The target was a bacterial SCP2 domain-containing protein, with this sequence: MAKYLSQEWCDLYKEAINNSKAYEEAAKTWEGDFYFITEPGGPVKETAYMYIDLYHGKCRACEIVTDSNKYKPAFTIVAPYNIWKQIATKKLDATKALITKQSKLTGDMAKVMRYTKAANELTNCTMLVTTEWLD

The starting design was a 68-residue minibinder: SSLEGMSDEERAEFVYEIIQYVADNPGGDEELVDEVYEAATAVLESDEEQVERALRRLKQVFEELKSQ

This is the structural model for those sequences.
């Protein structure tokens, strides 16, 4: 069990992604790194940054970052904690969250929408981590 | 037919249904697939003045893709 938004959680998530053949196939042509950004609110006291480097069906890095200037990712996705938890527990589709503006993307939206199957496999991978939720 | 006067929520659901269809039905013409994703993005990014034109284009390219 790992606390959500901890480095331990990130390490387990990266392992889950890199062991997923379904993700590897769905994301075989994907190139682009992200900040997944959780806004302050509820159990989250300060903006939290999770850096995720996805490349050709593999996760090359997953890191909780304290200095948002450490990376300059191709994409950012911003959402409140409750939206991230709904996505990570498969209660809200990640692409639908972007389309309905429950989360906000910076970067190439058309590219992200083209890879909806890969996004689904990423959230399937979050379900493989035994998560201690913050609330 | 009912593209005019769509609320933001209705437009989002329309876009989502199209994106789901394309994901579930691979093998379409790559250029038309690209145009569908670009037109869908345009719908989501257009202001009130432009959104009806963007919706008509999205519908047109999606119907063309489906007719393949």
């Amino acid at each position: 069990m790992a606390k959500y938004l901890s480095q331990e959680w990130c390490d387990l998530y990266k392992e889950a992604i890199n062991n997923s053949k379904a993700y590897e196939e769905a994301a075989k042509t994907w190139e682009g790194d992200f900040y997944f950004i959780t806004e302050p609110g509820g159990p989250v006291k300060e903006t939290a940054y999770m850096y995720i480097d996805l490349y050709h069906g593999k996760c090359r890095a997953c890191e909780i970052v304290t200095d948002s200037n450490k990376y300059k990712p191709a994409f950012t996705i911003v959402a409140p904690y409750n939206i991230w938890k709904q996505i990570a527990t498969k209660k809200l589709d990640a692409t639908k969250a972007l389309i309905t503006k429950q989360s906000k993307l910076t970067g190439d939206m058309a590219k992200v929408m083209r890879y909806t199957k890969a996004a689904n496999e990423l959230t399937n991978c979050t379900m493989l981590v035994t998560t201690e939720w913050l609330d | 037919s009912s593209l005019e006067g769509m609320s933001d929520e209705e437009r989002a659901e329309f876009v989502y249904e199209i994106i789901q269809y394309v994901a579930d039905n691979p093998g379409g013409d790559e250029e038309l697939v690209d145009e569908v994703y670009e037109a869908a993005t345009a719908v989501l990014e257009s202001d009130e003045e432009q959104v009806e034109r963007a919706l008509r284009r999205l519908k047109q390219v999606f119907e063309e893709l489906k007719s393949q």

The site on the target was mostly helical. One stretch presented T95, K96, I99 and T100, flanked by the loop residues D93 and K101, and another presented M109, A110, M113, R114, T116 and K117. It thus combined nonpolar side chains with several positive charges. The binder faced it with its first two helices, helix 1 lying mainly against the target's K96 and I99, and helix 2 reaching from M109 to R114.

All structures and changes in binding described here came from computational prediction, not from laboratory measurement. Each variant was compared with the parent sequence, meaning the best design up to that point.

## Variant 1: position 37

The first mutation was Y to L at position 37, in helix 2, where the tyrosine had rested against the target's M113 and R114. Predicted binding was stronger, and the variant became the parent sequence.

The leucine kept those contacts and added the target's A110. Elsewhere, the binder's I19 gained contact with the target's T95, I99 and T116, while the binder's A12 drew away from I99, its L44 lost M113, and its T41 gave up a hydrogen bond to the backbone of A110. Such scattered changes suggest that a smaller aliphatic side chain let the helices settle differently on the site.

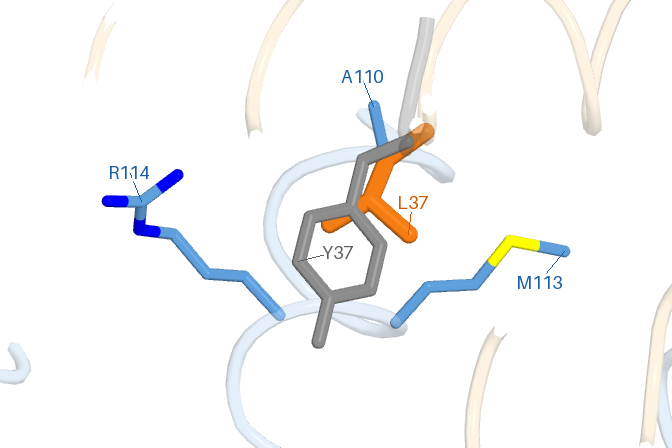
Y to L at position 37 beside the target's A110, M113 and R114, with the old side chain in gray, the new one in orange and target residues in blue. In every panel, a dashed line is a polar contact in that particular model; the text counts only contacts that most of the models share.

## Variant 2: position 23

In helix 1, the binder's A23 touched the target's K117 and shared a backbone hydrogen bond with it. With A to I at position 23, predicted affinity fell, and the mutation was dropped.

The isoleucine lay against the target's T116 and lost both interactions with K117. The binder's E30 gained a salt bridge to the target's R114, but its E38 came near the target's D108, a like charge. A branched side chain probably needed more room than this close approach allowed.

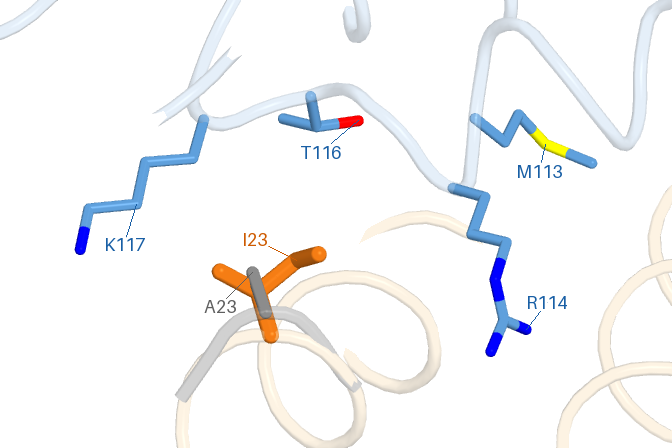
A to I at position 23, with the target's M113, R114, T116 and K117.

## Variant 3: position 13

The mutation E to Y at position 13 replaced a helix 1 glutamate that formed a salt bridge with the target's K96. It was predicted to impair binding severely, so the glutamate stayed.

The tyrosine only grazed K96. The binder's A12 regained the target's I99, while its V33 lost the target's R114. A neutral ring cannot supply a counter-charge to lysine, and the lost ion pair was the likeliest cause.

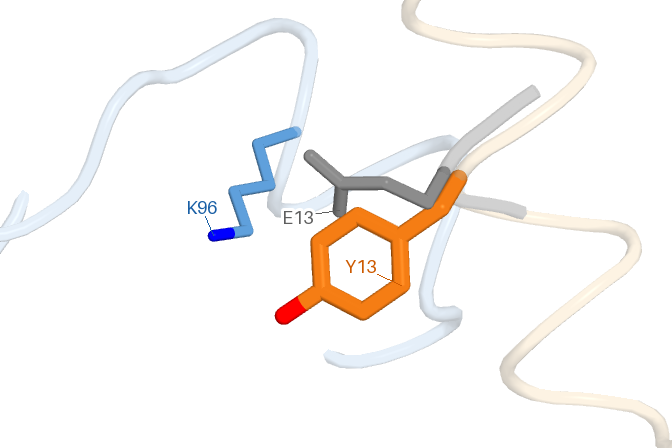
E to Y at position 13, with the target's K96.

## Variant 4: positions 16 and 37

This variant combined Y to F at position 16, in helix 1, with L to E at position 37. The tyrosine had lain against the target's D93, K96 and I99, and the leucine against A110, M113 and R114. Predicted binding was much weaker, and neither mutation was kept.

F16 touched the same residues as the tyrosine. E37 formed a salt bridge with R114 but lost A110 and M113, and the binder's I19 and V33 also lost contacts. Trading nonpolar packing for a charge may have been costly, although the missing hydroxyl at position 16 could also have mattered.

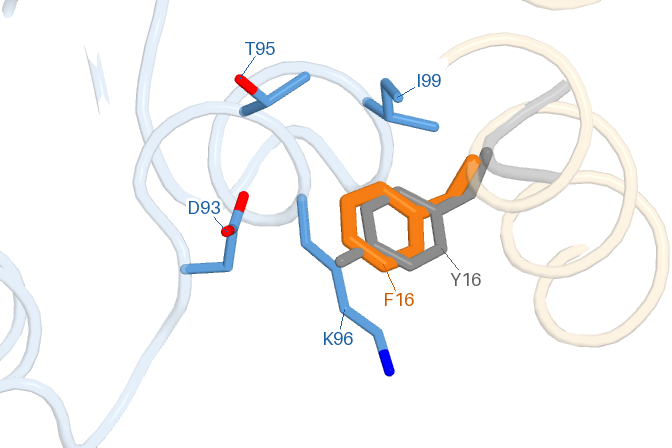
Y to F at position 16, with the target's D93, T95, K96 and I99.

## Variant 5: positions 8 and 15

Helix 1 received D to R at position 8 and V to I at position 15. The aspartate had made no consistent contact with the target, whereas the valine touched its I99. Predicted affinity rose, and both mutations passed into the parent sequence.

R8 just brushed the target's K101, I15 stayed against I99, and the binder's E30 gained a salt bridge to the target's R114. The extra carbon of isoleucine may have improved the nonpolar fit, but the contacts did not show which mutation was responsible.

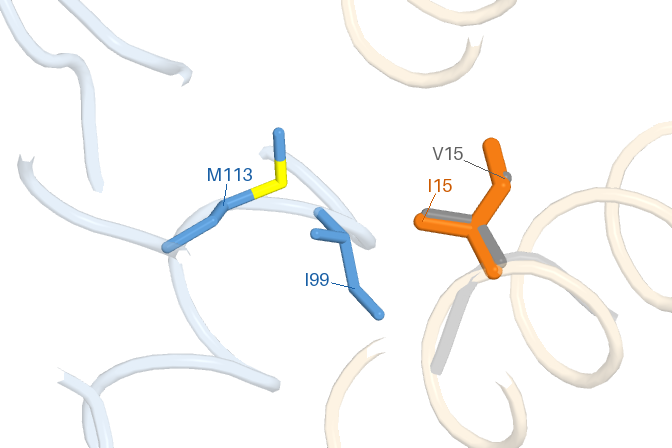
V to I at position 15, with the target's I99 and M113.

## Variant 6: positions 8 and 16

Next came R to L at position 8 and Y to H at position 16. The arginine had been at the edge of contact with the target's K101, and the tyrosine had spanned D93, K96 and I99. Predicted affinity fell sharply, and the parent sequence was retained.

L8 made no lasting contact, and H16 kept K96 and I99 but no longer reached D93. A smaller, more polar ring plausibly covered this patch less well, though its effect could not be separated from the loss of the arginine.

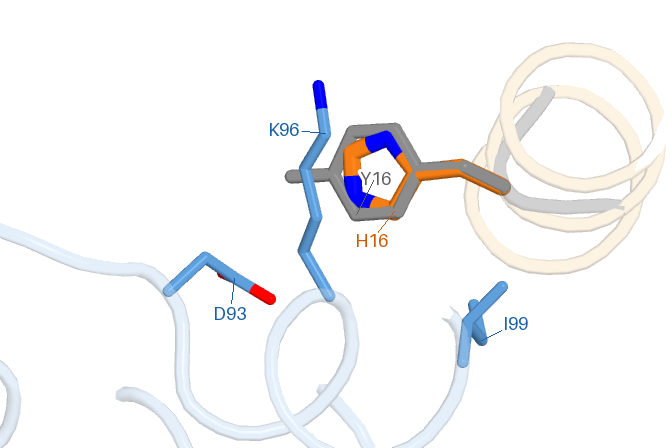
Y to H at position 16, with the target's D93, K96 and I99.

## Variant 7: positions 37 and 41

Two residues a turn apart on helix 2 changed together, L to V at position 37 and T to V at position 41. The leucine had touched the target's A110, M113 and R114, and the threonine its M109. The pair was predicted to improve binding, and both valines were carried forward.

V37 kept A110 and R114 but let go of M113, while V41 touched both M109 and A110. The binder's I19 lost the target's T95. Valine resembles threonine in shape but has a methyl in place of the hydroxyl, which should suit a methionine and an alanine. That was a reasonable explanation, but neither valine was tested alone.

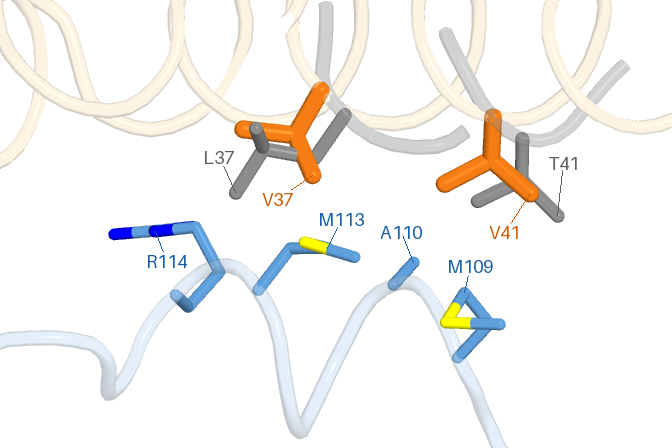
L to V at position 37 and T to V at position 41, with the target's M109, A110, M113 and R114.

## Variant 8: positions 19 and 37

The mutations were I to L at position 19, in helix 1, and V to L at position 37. The isoleucine had rested on the target's M113 and T116, and the valine on A110 and R114. Predicted binding was weaker, so both were discarded.

L19 kept the same partners, while L37 touched M113 and R114 but not A110. The contacts offered no clear cause. With both leucines meeting M113, their shapes may have fitted around it less well.

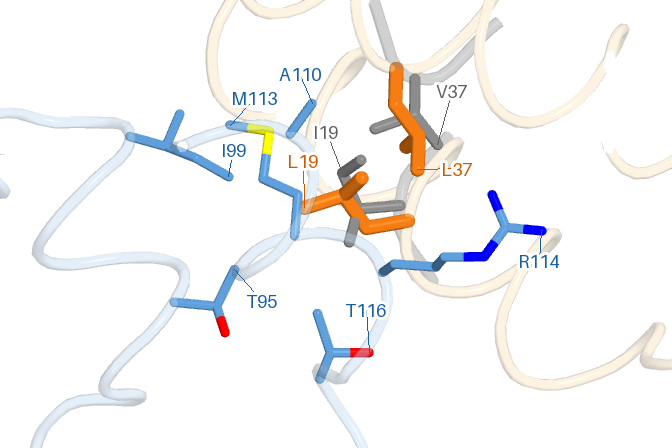
I to L at position 19 and V to L at position 37, with the target's T95, I99, A110, M113, R114 and T116.

## Variant 9: position 11

The mutation R to Q at position 11 altered a helix 1 residue with no regular contact with the target. Predicted binding was essentially unchanged, and the parent sequence stood. The glutamine also stayed clear of the target, so the charge here seemed to matter little.

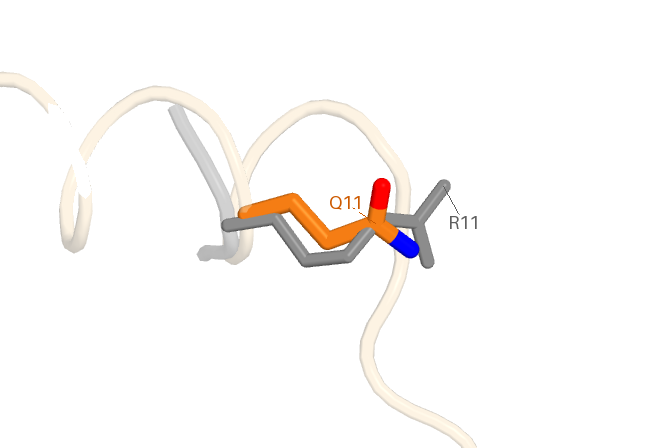
R to Q at position 11, with no target residue near enough to be drawn.

## Variant 10: position 49

The binder's E49 lay in a loop, away from the interface. After E to A at position 49, predicted affinity held about level, and the mutation was not adopted. The alanine likewise made no persistent contact, which probably explained the indifference.

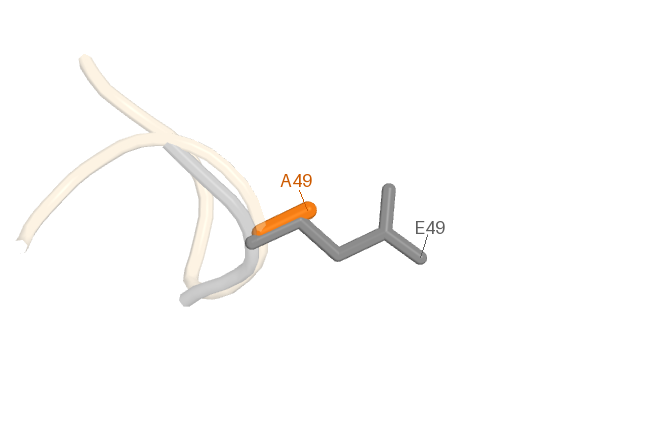
E to A at position 49, with no target residue in drawing range.

## Variant 11: positions 12 and 60

Here A to I at position 12 accompanied Q to D at position 60. The alanine, in helix 1, had only skimmed the target's I99 and T100, and the glutamine, in helix 3, had no stable target contact. Together the mutations were predicted to impair binding greatly, and they were set aside.

I12 made fuller contact with I99 and T100, while D60 remained off the interface. The added bulk may have propped the helix away from its best position, or aspartate, a poor helix former, may have unsettled the binder itself.

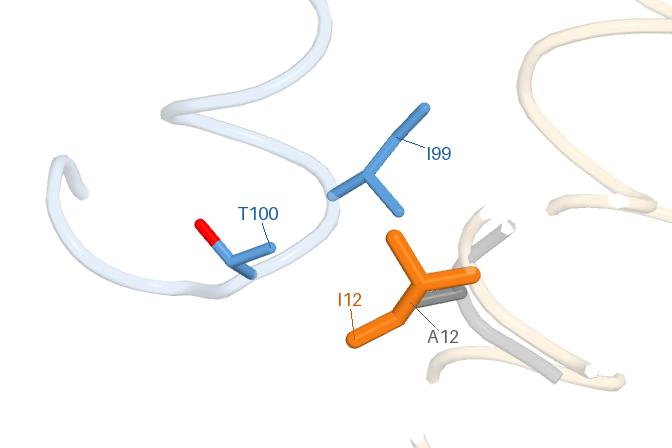
A to I at position 12, with the target's I99 and T100.

## Variant 12: positions 16 and 37

This variant paired Y to M at position 16 with V to L at position 37. The tyrosine had contacted the target's D93, K96 and I99, and the valine A110 and R114. Predicted binding was about the same, and the parent sequence remained in place.

M16 exchanged D93 for T95 while keeping K96 and I99, and L37 added M113. The binder's I19 gained the target's T95 and I99, and its E38 approached the like-charged D108 of the target. In this combination, neither an aromatic ring at position 16 nor contact with D93 appeared essential. Because L37 was tolerated here, suspicion in variant 8 shifted toward L19, although M16 might have masked a cost.

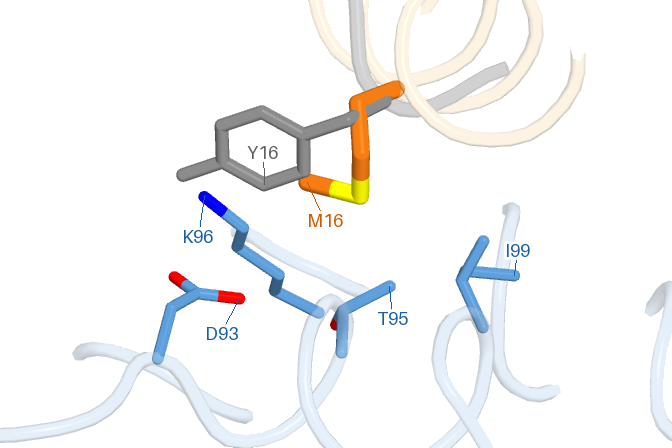
Y to M at position 16, with the target's D93, T95, K96 and I99.

## Variant 13: positions 15 and 30

The mutation I to V at position 15 was joined by E to K at position 30, in helix 2. The isoleucine had touched the target's I99, and the glutamate had formed a salt bridge with its R114. Predicted affinity hardly moved, and neither mutation was taken up.

V15 still met I99, whereas K30 had no settled partner. Unless the effects cancelled, both the extra carbon at position 15 and this salt bridge were dispensable, the latter perhaps because the binder's D34 also paired with R114.

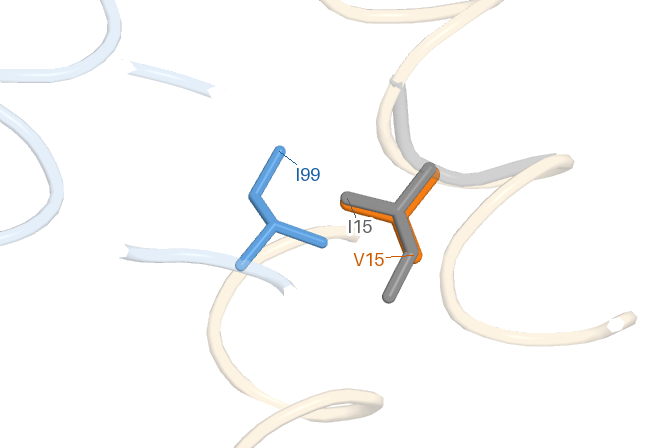
I to V at position 15, with the target's I99.

## Variant 14: positions 19 and 44

The variant carried I to E at position 19 and L to S at position 44, in helix 2. The isoleucine had lain against the target's M113 and T116, and the leucine against I99. Predicted binding was far weaker, and both original residues were kept.

E19 still touched M113 and formed a hydrogen bond to T116. S44 lost I99 and made only glancing contact with K101, and the binder's Y16 lost I99 too. The new hydrogen bond probably could not repay the cost of placing a charge beside methionine and uncovering I99, though the blame could not be divided.

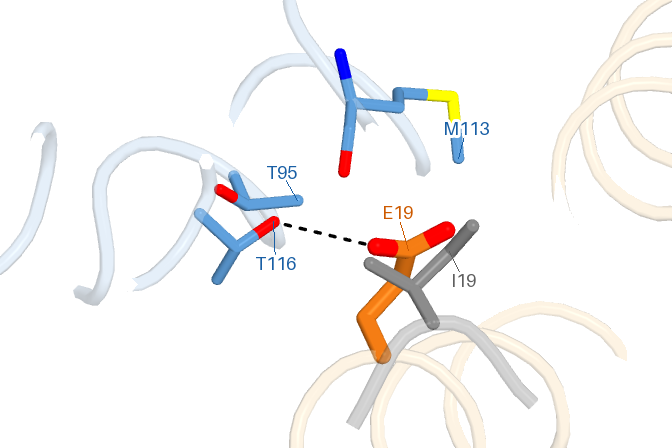
I to E at position 19, with the target's T95, M113 and T116.

## Variant 15: position 23

The mutation A to D at position 23 replaced the alanine that touched the target's K117 and shared a backbone hydrogen bond with it. Predicted affinity fell steeply, so the alanine stayed.

The aspartate contacted T116 and K117 and hydrogen-bonded to the backbone of K117, but formed no salt bridge with it. Stripping water from a carboxylate in a tight space was probably costly. Together with variant 2, this suggested that the position suited a small, uncharged side chain.

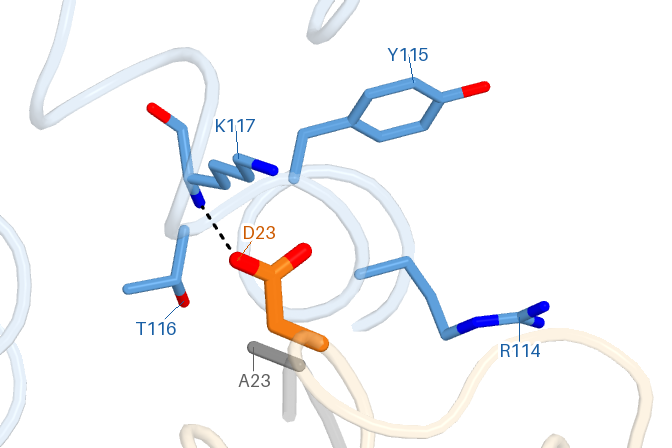
A to D at position 23, with the target's R114, Y115, T116 and K117.

## Variant 16: positions 24 and 33

In this variant, D to G at position 24 came with V to S at position 33. The aspartate, in helix 1, had no sustained target contact, while the valine, in helix 2, lay against the target's R114. Predicted binding was much weaker, and the pair was dropped.

G24 made no contact, S33 scarcely reached R114, and the binder's I19 lost the target's T116. Serine may have given too little support to the nonpolar stem of the arginine, and glycine may have loosened helix 1 next to A23.

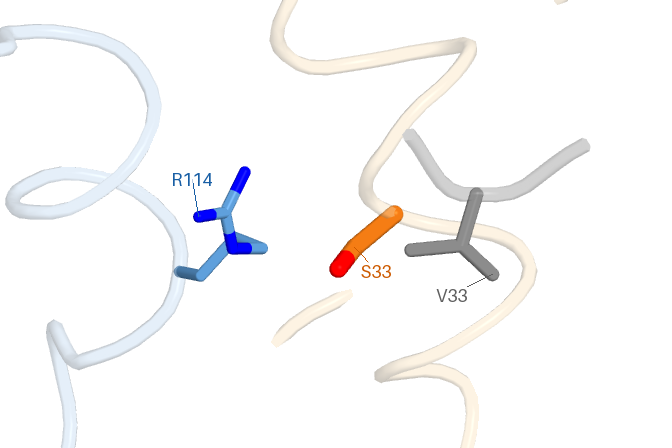
V to S at position 33, with the target's R114.

## Variant 17: positions 15 and 44

Both residues changed here, by I to E at position 15 and L to I at position 44, had touched the target's I99. The combination was predicted to impair binding and was not carried forward.

Both replacements still met I99, as the binder's I19 now did too, and I44 gained a backbone hydrogen bond with the target's K101. A carboxylate against the nonpolar I99 was the more likely liability, although the altered branching at position 44 may have contributed.

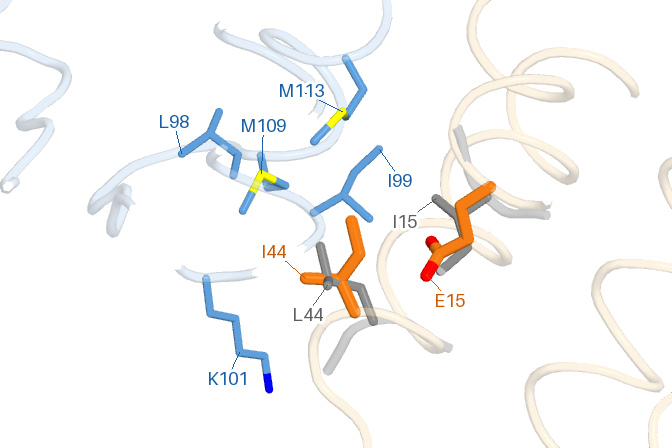
L to I at position 44 and I to E at position 15, with the target's L98, I99, K101, M109 and M113.

## Variant 18: positions 15 and 41

The mutations were I to W at position 15 and V to W at position 41. The isoleucine had contacted the target's I99, and the valine its M109 and A110. Predicted affinity fell sharply, leaving the parent sequence as it was.

The prediction could not place this binder on the target reliably, so no new contacts could be assigned. One or both indole rings were presumably too large for spaces that had held compact side chains.

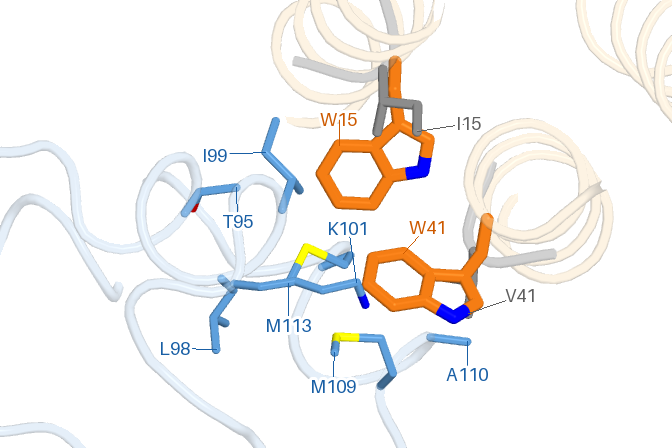
V to W at position 41 and I to W at position 15, with the target's T95, L98, I99, K101, M109, A110 and M113.

## The resulting design

The best design overall was variant 7, with this sequence: SSLEGMSREERAEFIYEIIQYVADNPGGDEELVDEVVEAAVAVLESDEEQVERALRRLKQVFEELKSQ

It differed from the start by D to R at position 8, V to I at position 15, Y to V at position 37 and T to V at position 41. Its predicted binding was much stronger than that of the starting design, and its interface was modelled with confidence.

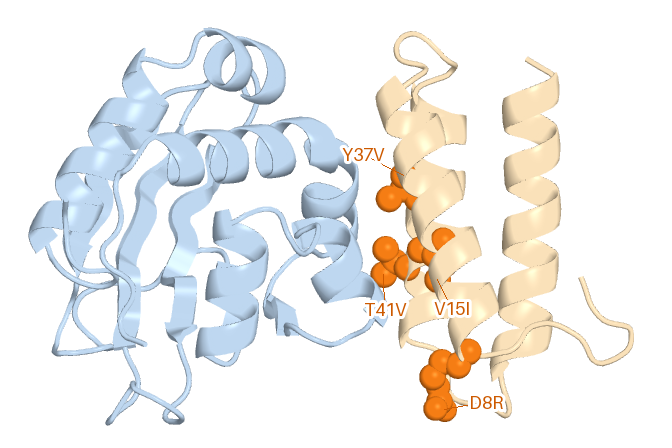
The final complex, with the target in pale blue, the binder in pale orange and the side chains that differ from the start as orange spheres.

The predictions favored a closely fitted nonpolar face built from modest side chains. On the binder, that meant isoleucine or valine at position 15 and leucine at 44 against the target's I99, and isoleucine at 19 against M113 and T116. It also meant valine or leucine at 37 beside A110 and R114, valine at 41 over M109 and A110, and valine at 33 along R114. Position 16 suited tyrosine, or possibly methionine, across the target's K96 and I99, while position 23 suited alanine next to K117.

Around that face, the predictions favored acidic partners for the target's positive charges. The clearest case was the binder's E13, near K96. Its D34 paired with R114 but was never varied, and its E30 appeared optional.

The predictions argued against a larger or charged residue at position 23. With less certainty, because these mutations came in pairs, they also argued against bulk at 12, tryptophan at 15 or 41, histidine at 16, glutamate at 15, 19 or 37, and serine at 33 or 44. A new salt bridge or hydrogen bond was no assurance of stronger predicted binding when it came at the expense of nonpolar fit.